# Designing a minibinder against carbon-monoxide dehydrogenase

The target is the small subunit of bacterial carbon-monoxide dehydrogenase.

Target sequence: MVREIEFTLNGYHQKITVKPSEKLLDVLRDRLGITSAKYGCGKGECGACTVNLDGKTVRSCLMYAVEADGSVIETLEGFQRLGKKEIQEIYQKHNAFQCGFCAPGFIMSTDELLSQNPDPDEEEIKEALAGNLCRCTGYKNIFSAVKEMVEKRKGRES

Starting binder: QSVEEILKEIDNIFLQFKNGKISKEEFLNQIMEIMYKIRQQKFSKKEREELREHIREKVRKVQ

In silico complex, binder last:
Amino acid sequence: MVREIEFTLNGYHQKITVKPSEKLLDVLRDRLGITSAKYGCGKGECGACTVNLDGKTVRSCLMYAVEADGSVIETLEGFQRLGKKEIQEIYQKHNAFQCGFCAPGFIMSTDELLSQNPDPDEEEIKEALAGNLCRCTGYKNIFSAVKEMVEKRKGRES
Amino acid sequence: QSVEEILKEIDNIFLQFKNGKISKEEFLNQIMEIMYKIRQQKFSKKEREELREHIREKVRKVQ
Repeated sequence: MVREIEFTLNGYHQKITVKPSEKLLDVLRDRLGITSAKYGCGKGECGACTVNLDGKTVRSCLMYAVEADGSVIETLEGFQRLGKKEIQEIYQKHNAFQCGFCAPGFIMSTDELLSQNPDPDEEEIKEALAGNLCRCTGYKNIFSAVKEMVEKRKGRES
Repeated sequence: QSVEEILKEIDNIFLQFKNGKISKEEFLNQIMEIMYKIRQQKFSKKEREELREHIREKVRKVQ
């Protein structure tokens, strides 16, 4: 059986017909042109497939597309339109990532962290990012980038 | 149909799957129908979030 589902993707309304067994990552990548969310482990362990769904990060490789009906989905492709490019820019400034494979998942997890906890301590940063794996980067550069993000946000509140 | 009635429907479908009475594909088909029903009814934003969160919790256990 197939059914039409609807959701907002990066600010645009989407209507798509799916089978019950279709995974959200596959729909996003193969039908809707999303490339920032990557296939990694397929088991929810690496975080490469991380997207935002209704304000929370999810593992799109484990989620069925039917679960997204009526939701709001954000991916890195939408961050410029949504005014969220600062995270990526600061990560680039700190040389936090050497390849593009893992960076989008970390950026999505960082966005969620800072939207929910604007002044995280070191342990809170590590916990929020524990579900994202990257062999090409060191945590020192990621941590220094997040601390700059926090400092800049504090300066704007005053 | 009320939020409580839909929650019970979701729980019943999940129990049928756990008890081997319906397949994973049949479970997902019925979840798809429930998601469509939720979209068609005039629930508040909070009510829809509750229903969707409950569905996602059960679907995660079917993986």

Nothing here is measured: the structures are computed, and each verdict on binding rests on a predicted score for the interface.

## M35L+E53D

Binder M35 rests against target E67 and D69, while binder E53 has no consistent partner. What does M35L+E53D do?

Result: Predicted binding is essentially unchanged, so the starting design remains the current lead. Binder L35 meets target V66 instead, apparently an even trade, and binder D53 stays unengaged.

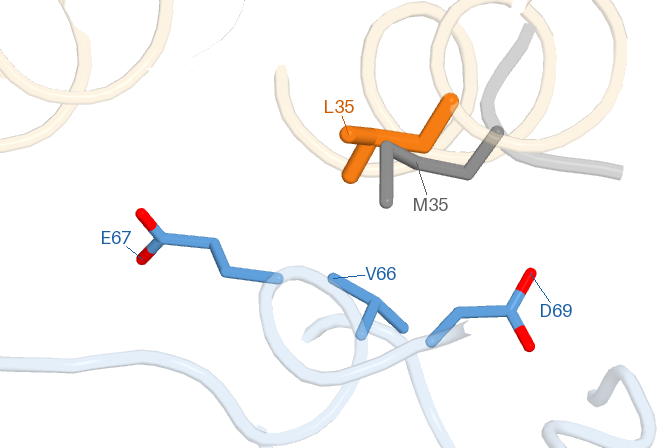
M35L near target V66, E67 and D69, with the old side chain gray, the new one orange and target residues blue. In every panel, a dashed line is a polar contact in that particular model; only those that persist from model to model count as bonds in the text.

## M35R+R39D

Binder M35 touches target E67 and D69, and binder R39 forms salt bridges with target E6 and D69. How does M35R+R39D fare?

Result: A predicted loss, with no reliable placement of the binder. Aspartate probably repels the acidic residues that arginine attracted.

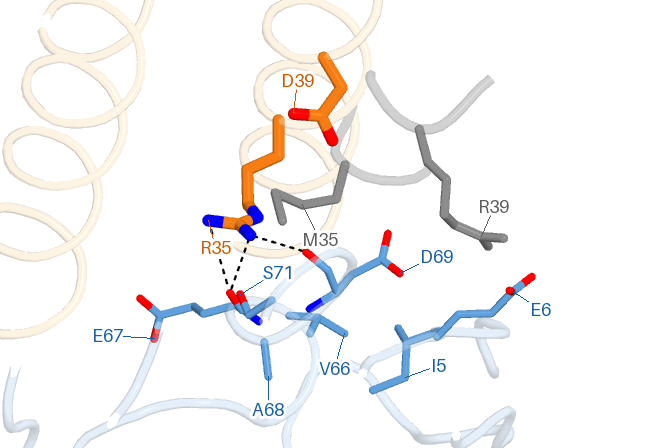
M35R+R39D near target E6, E67 and D69.

## R39K+R52Q

Besides its salt bridges, binder R39 hydrogen-bonds to the target backbone at E4; binder R52 does so at D69 and G70. What follows from R39K+R52Q?

Result: The candidate is inferior by the score, and its position is uncertain. Lysine keeps the charge, so arginine's reach and hydrogen bonding may matter at either site.

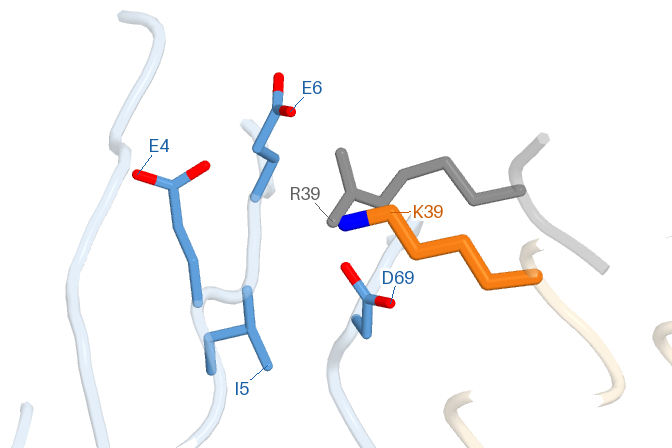
R39K near target E4, E6 and D69.

## N29M+Y36R

Binder N29 lies against target P20, and binder Y36 against target R3. What would you expect of N29M+Y36R?

Result: A predicted gain, making this the current lead. Binder M29 covers target M1 as well as P20, and binder E25 also reaches P20. Added packing plausibly outweighs placing binder R36 near the similarly charged target R3.

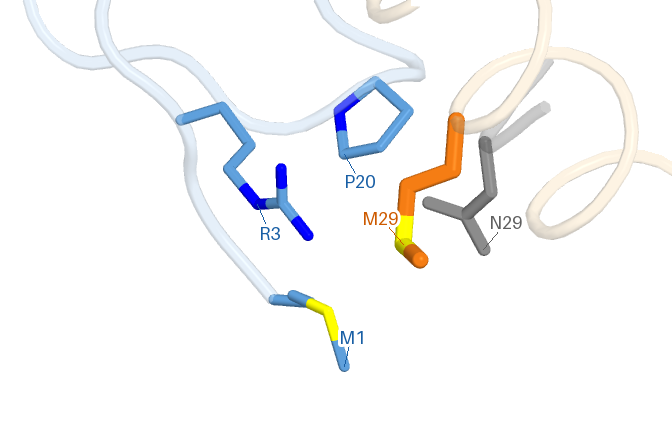
N29M near target M1, R3 and P20.

## K24E+E25F

Binder K24 hydrogen-bonds to target Y64, and binder E25 touches target P20. Which way does K24E+E25F move the prediction?

Result: The pair is predicted to diminish binding. Both new residues keep those interactions, and changes elsewhere are mixed, so the contacts offer no clear explanation.

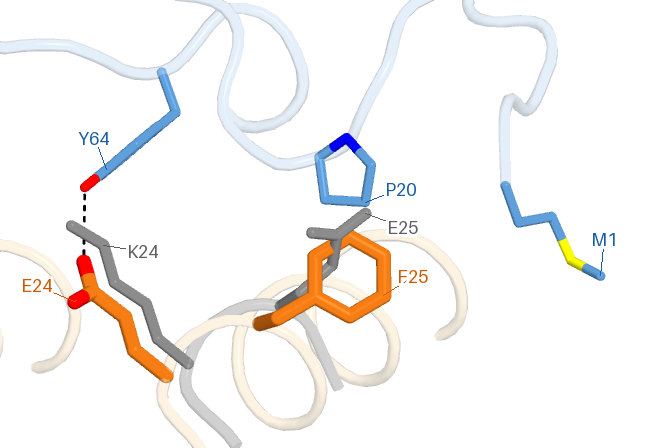
K24E+E25F near target M1, P20 and Y64.

## E33D+M35A

Binder E33 forms a salt bridge with target R3, while binder M35 leans on target E67 and D69. What happens when E33D+M35A shortens both?

Result: A large predicted loss, without a dependable model of the complex. The shorter side chains may fail to reach their partners.

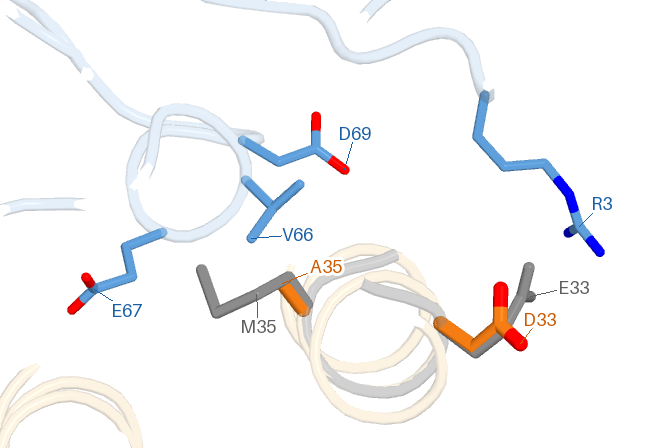
E33D+M35A overlaid on the current lead's pose, near target R3, E67 and D69.

## R52L+V59R

Binder R52 now touches target L53, and binder V59 sits against target Y64 and E67. How does R52L+V59R compare?

Result: It is far inferior by the score. Binder R59 gains a salt bridge to target E67 and a hydrogen bond to the target's L62 backbone, but binder L52 disengages and the binder shifts. Accommodating the long arginine may disturb the wider fit.

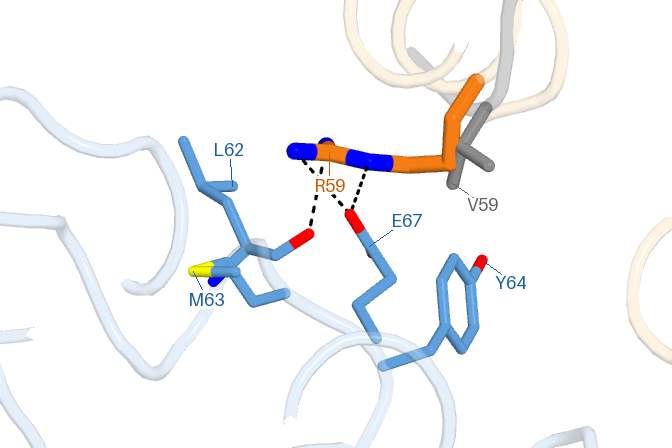
V59R near target L62, Y64 and E67.

## M29K+E33P

Binder M29 covers target M1 and P20, and binder E33 pairs with target R3. What comes of M29K+E33P?

Result: Predicted binding falls sharply, and the binder cannot be placed with confidence. Proline probably disrupts the binder's second helix, while lysine would bring positive charge near target R3.

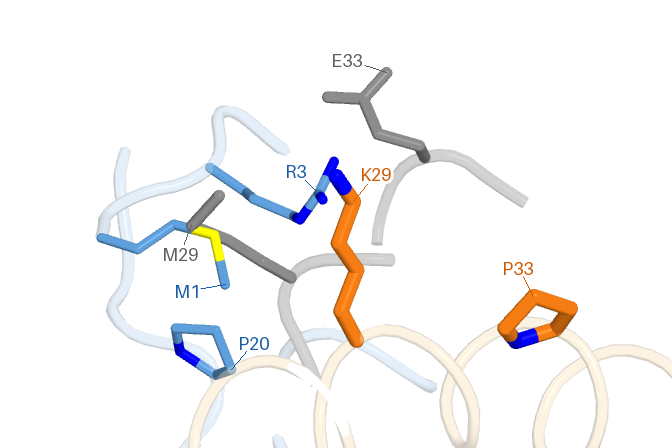
M29K+E33P near target M1, R3 and P20.

## M29F+R48Y

Binder M29 contacts target M1 and P20; binder R48 forms a salt bridge with target D54 and a hydrogen bond to the target's G70 backbone. What do the aromatic rings of M29F+R48Y bring?

Result: A predicted loss. Binder F29 adds contact with target R3, while binder Y48 keeps only the hydrogen bond. The missing salt bridge or the ring's bulk at 29 could be responsible.

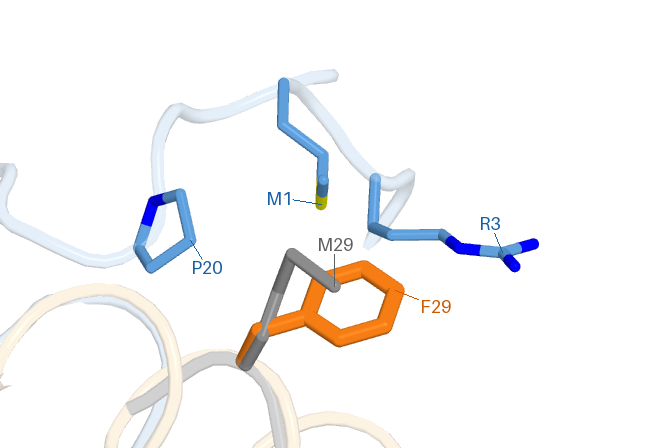
M29F near target M1, R3 and P20.

## R36F+R56Y

Binder R36 sits near target R3. Binder R56 touches target M63, hydrogen-bonds to the target's L62 backbone and pairs with target E67. Does R36F+R56Y help or hurt?

Result: These substitutions are predicted to diminish binding. Binder F36 only grazes target R3 and D69, and binder Y56 retains just target M63. The lost polar interactions may outweigh any relief from charge repulsion.

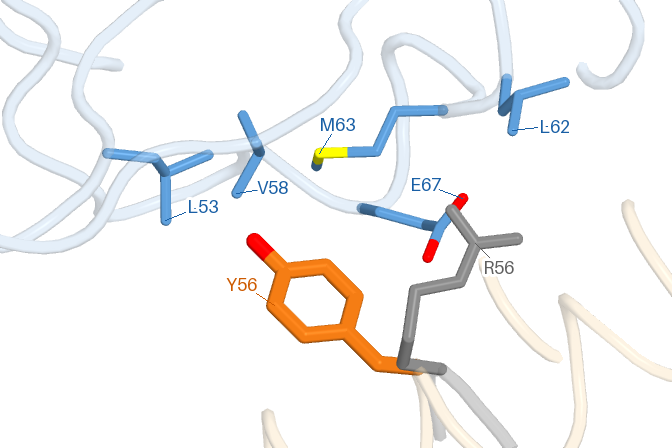
R56Y near target L62, M63 and E67.

## R39Y+R52L

Binder R39 bridges to target E6 and D69, and binder R52 rests on target L53. Where does R39Y+R52L land?

Result: Far below the current lead by the score, with no trustworthy binding geometry. One likely cause is that neutral tyrosine cannot replace the salt bridges.

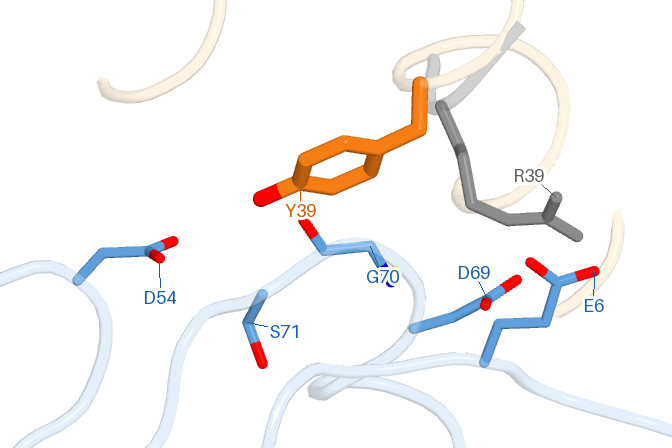
R39Y overlaid on the current lead's pose, near target E6, D69 and G70.

## R39T+R52M

Take the same binder arginines, R39 at target E6, D69 and G70, and R52 at target L53. What about R39T+R52M?

Result: The predicted loss is large. Neither new residue holds a lasting contact, and threonine seems ill suited to this acidic patch, being short and uncharged.

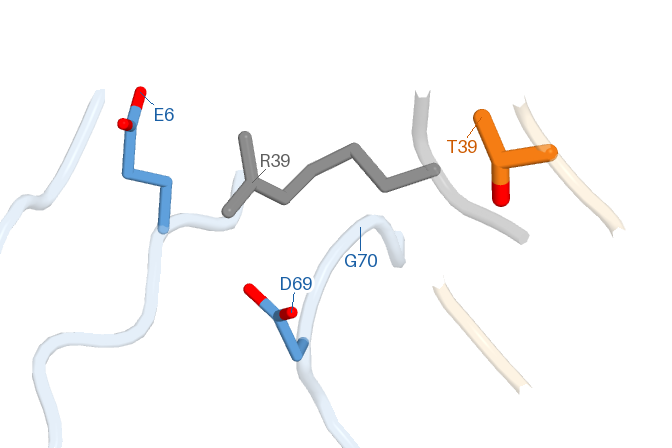
R39T near target E6, D69 and G70.

## K24L+M32L

Binder K24 hydrogen-bonds to target Y64, and binder M32 lies among target R3, P20 and V66. What is the effect of K24L+M32L?

Result: The candidate is superior by the score and becomes the current lead. Binder L24 merely brushes target Y64, but binder L32 nestles against target R3, I5, V66 and D69, and binder R36 gains a hydrogen bond to the target's E4 backbone. Branched leucine may fit better at 32, though neither substitution is tested alone.

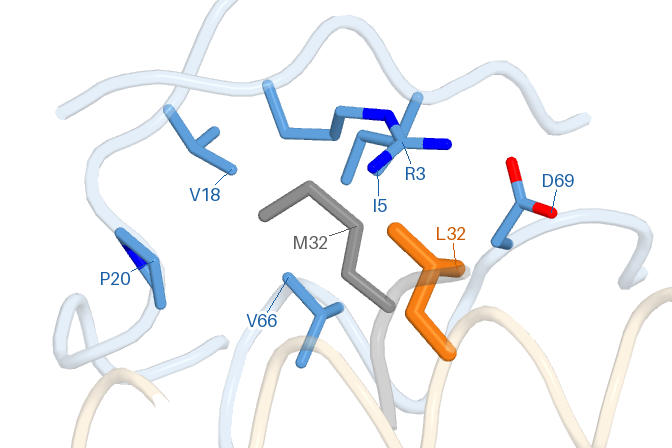
M32L near target R3, I5, V66 and D69.

## E33A+R39V

Binder E33 now lacks a regular partner, while binder R39 holds target D69 by a salt bridge and a backbone hydrogen bond. How does E33A+R39V turn out?

Result: A predicted loss. Neither new residue engages the target, and binder R52 loses a salt bridge to target D54. Since position 33 was already idle, removing the arginine at 39 is the likelier cause.

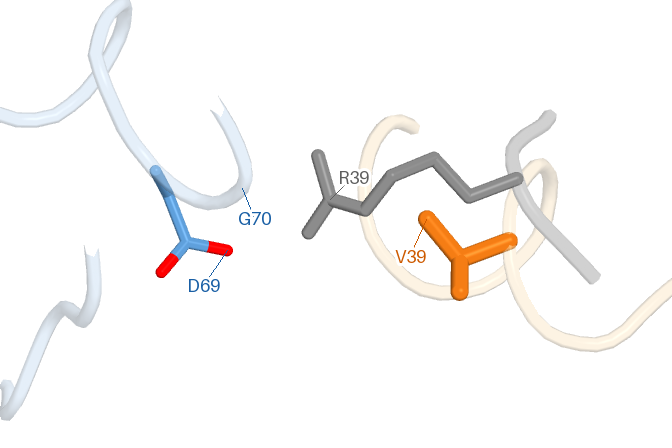
R39V near target D69 and G70.

## L28E+R39K

Binder L28 is tucked against target P20, Y64 and V66, and binder R39 pairs with target D69. What should L28E+R39K do?

Result: It is predicted to diminish binding greatly, leaving the arrangement of the complex unresolved. Burying glutamate on a hydrophobic patch is probably costly, and lysine may add to the penalty.

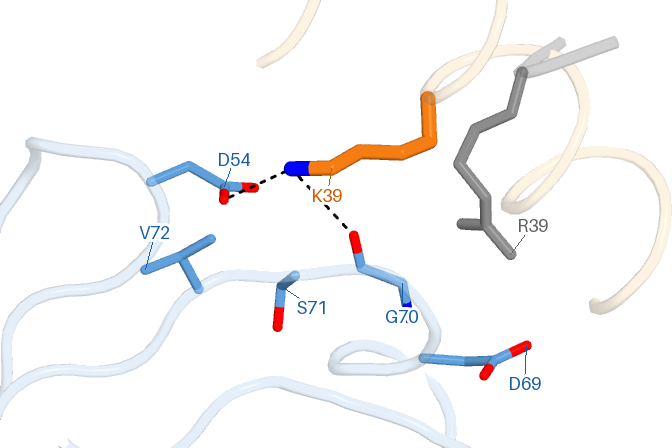
R39K near target D54, D69 and G70.

## M29L+V59S

Binder M29 now spans target M1, R3 and P20, and binder V59 meets target Y64 and E67. What does M29L+V59S change?

Result: The pair is predicted to boost binding and is kept. Binder L29 retains the same partners, binder S59 only skims its neighbors, and binder Q63 gains a hydrogen bond to target K23. A smaller residue at 59 may let the binder settle differently, but the two contributions cannot be separated.

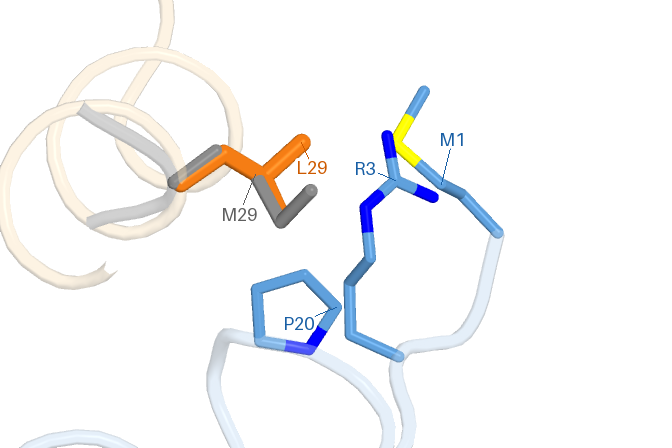
M29L near target M1, R3 and P20.

## What does this target want from a binder?

The best design carries K24L+N29L+M32L+Y36R+V59S. It is far superior to the start by the score, and its interface is modelled with confidence.

Final binder: QSVEEILKEIDNIFLQFKNGKISLEEFLLQILEIMRKIRQQKFSKKEREELREHIREKSRKVQ

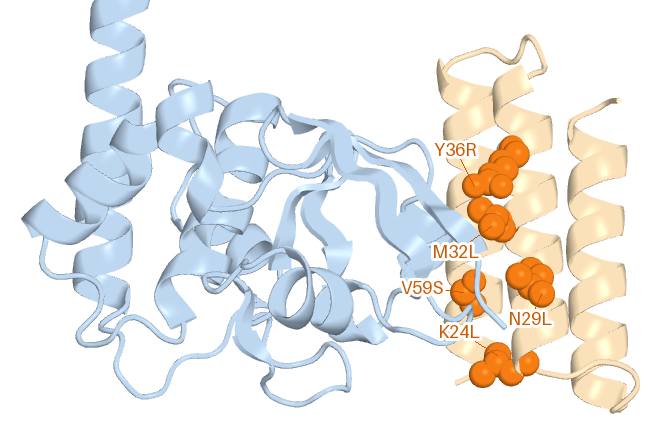
The final complex, with the target pale blue, the binder pale orange and side chains that differ from the start as orange spheres.

The predictions favor a nonpolar face on the binder's second helix. Binder L28 covers target P20, Y64 and V66, with leucines at 29 and 32 extending that cover toward target M1, R3 and I5, and binder M35 resting on target V66 and E67.

Alongside that face, they favor arginine. Binder R36 and R39 form salt bridges with target D69, and binder R52 with target D54. Every candidate replacing R39, even with lysine, shows a predicted loss, although each carries a second substitution. Toward the binder's end, a small residue suits position 59, while R60, V62 and Q63 together engage target K23, L62 and Y64.

With the same caution about paired substitutions, the predictions argue against charge at binder positions 28 and 29, proline within the second helix, arginine at 59, and giving up the arginines that face the target's acidic residues.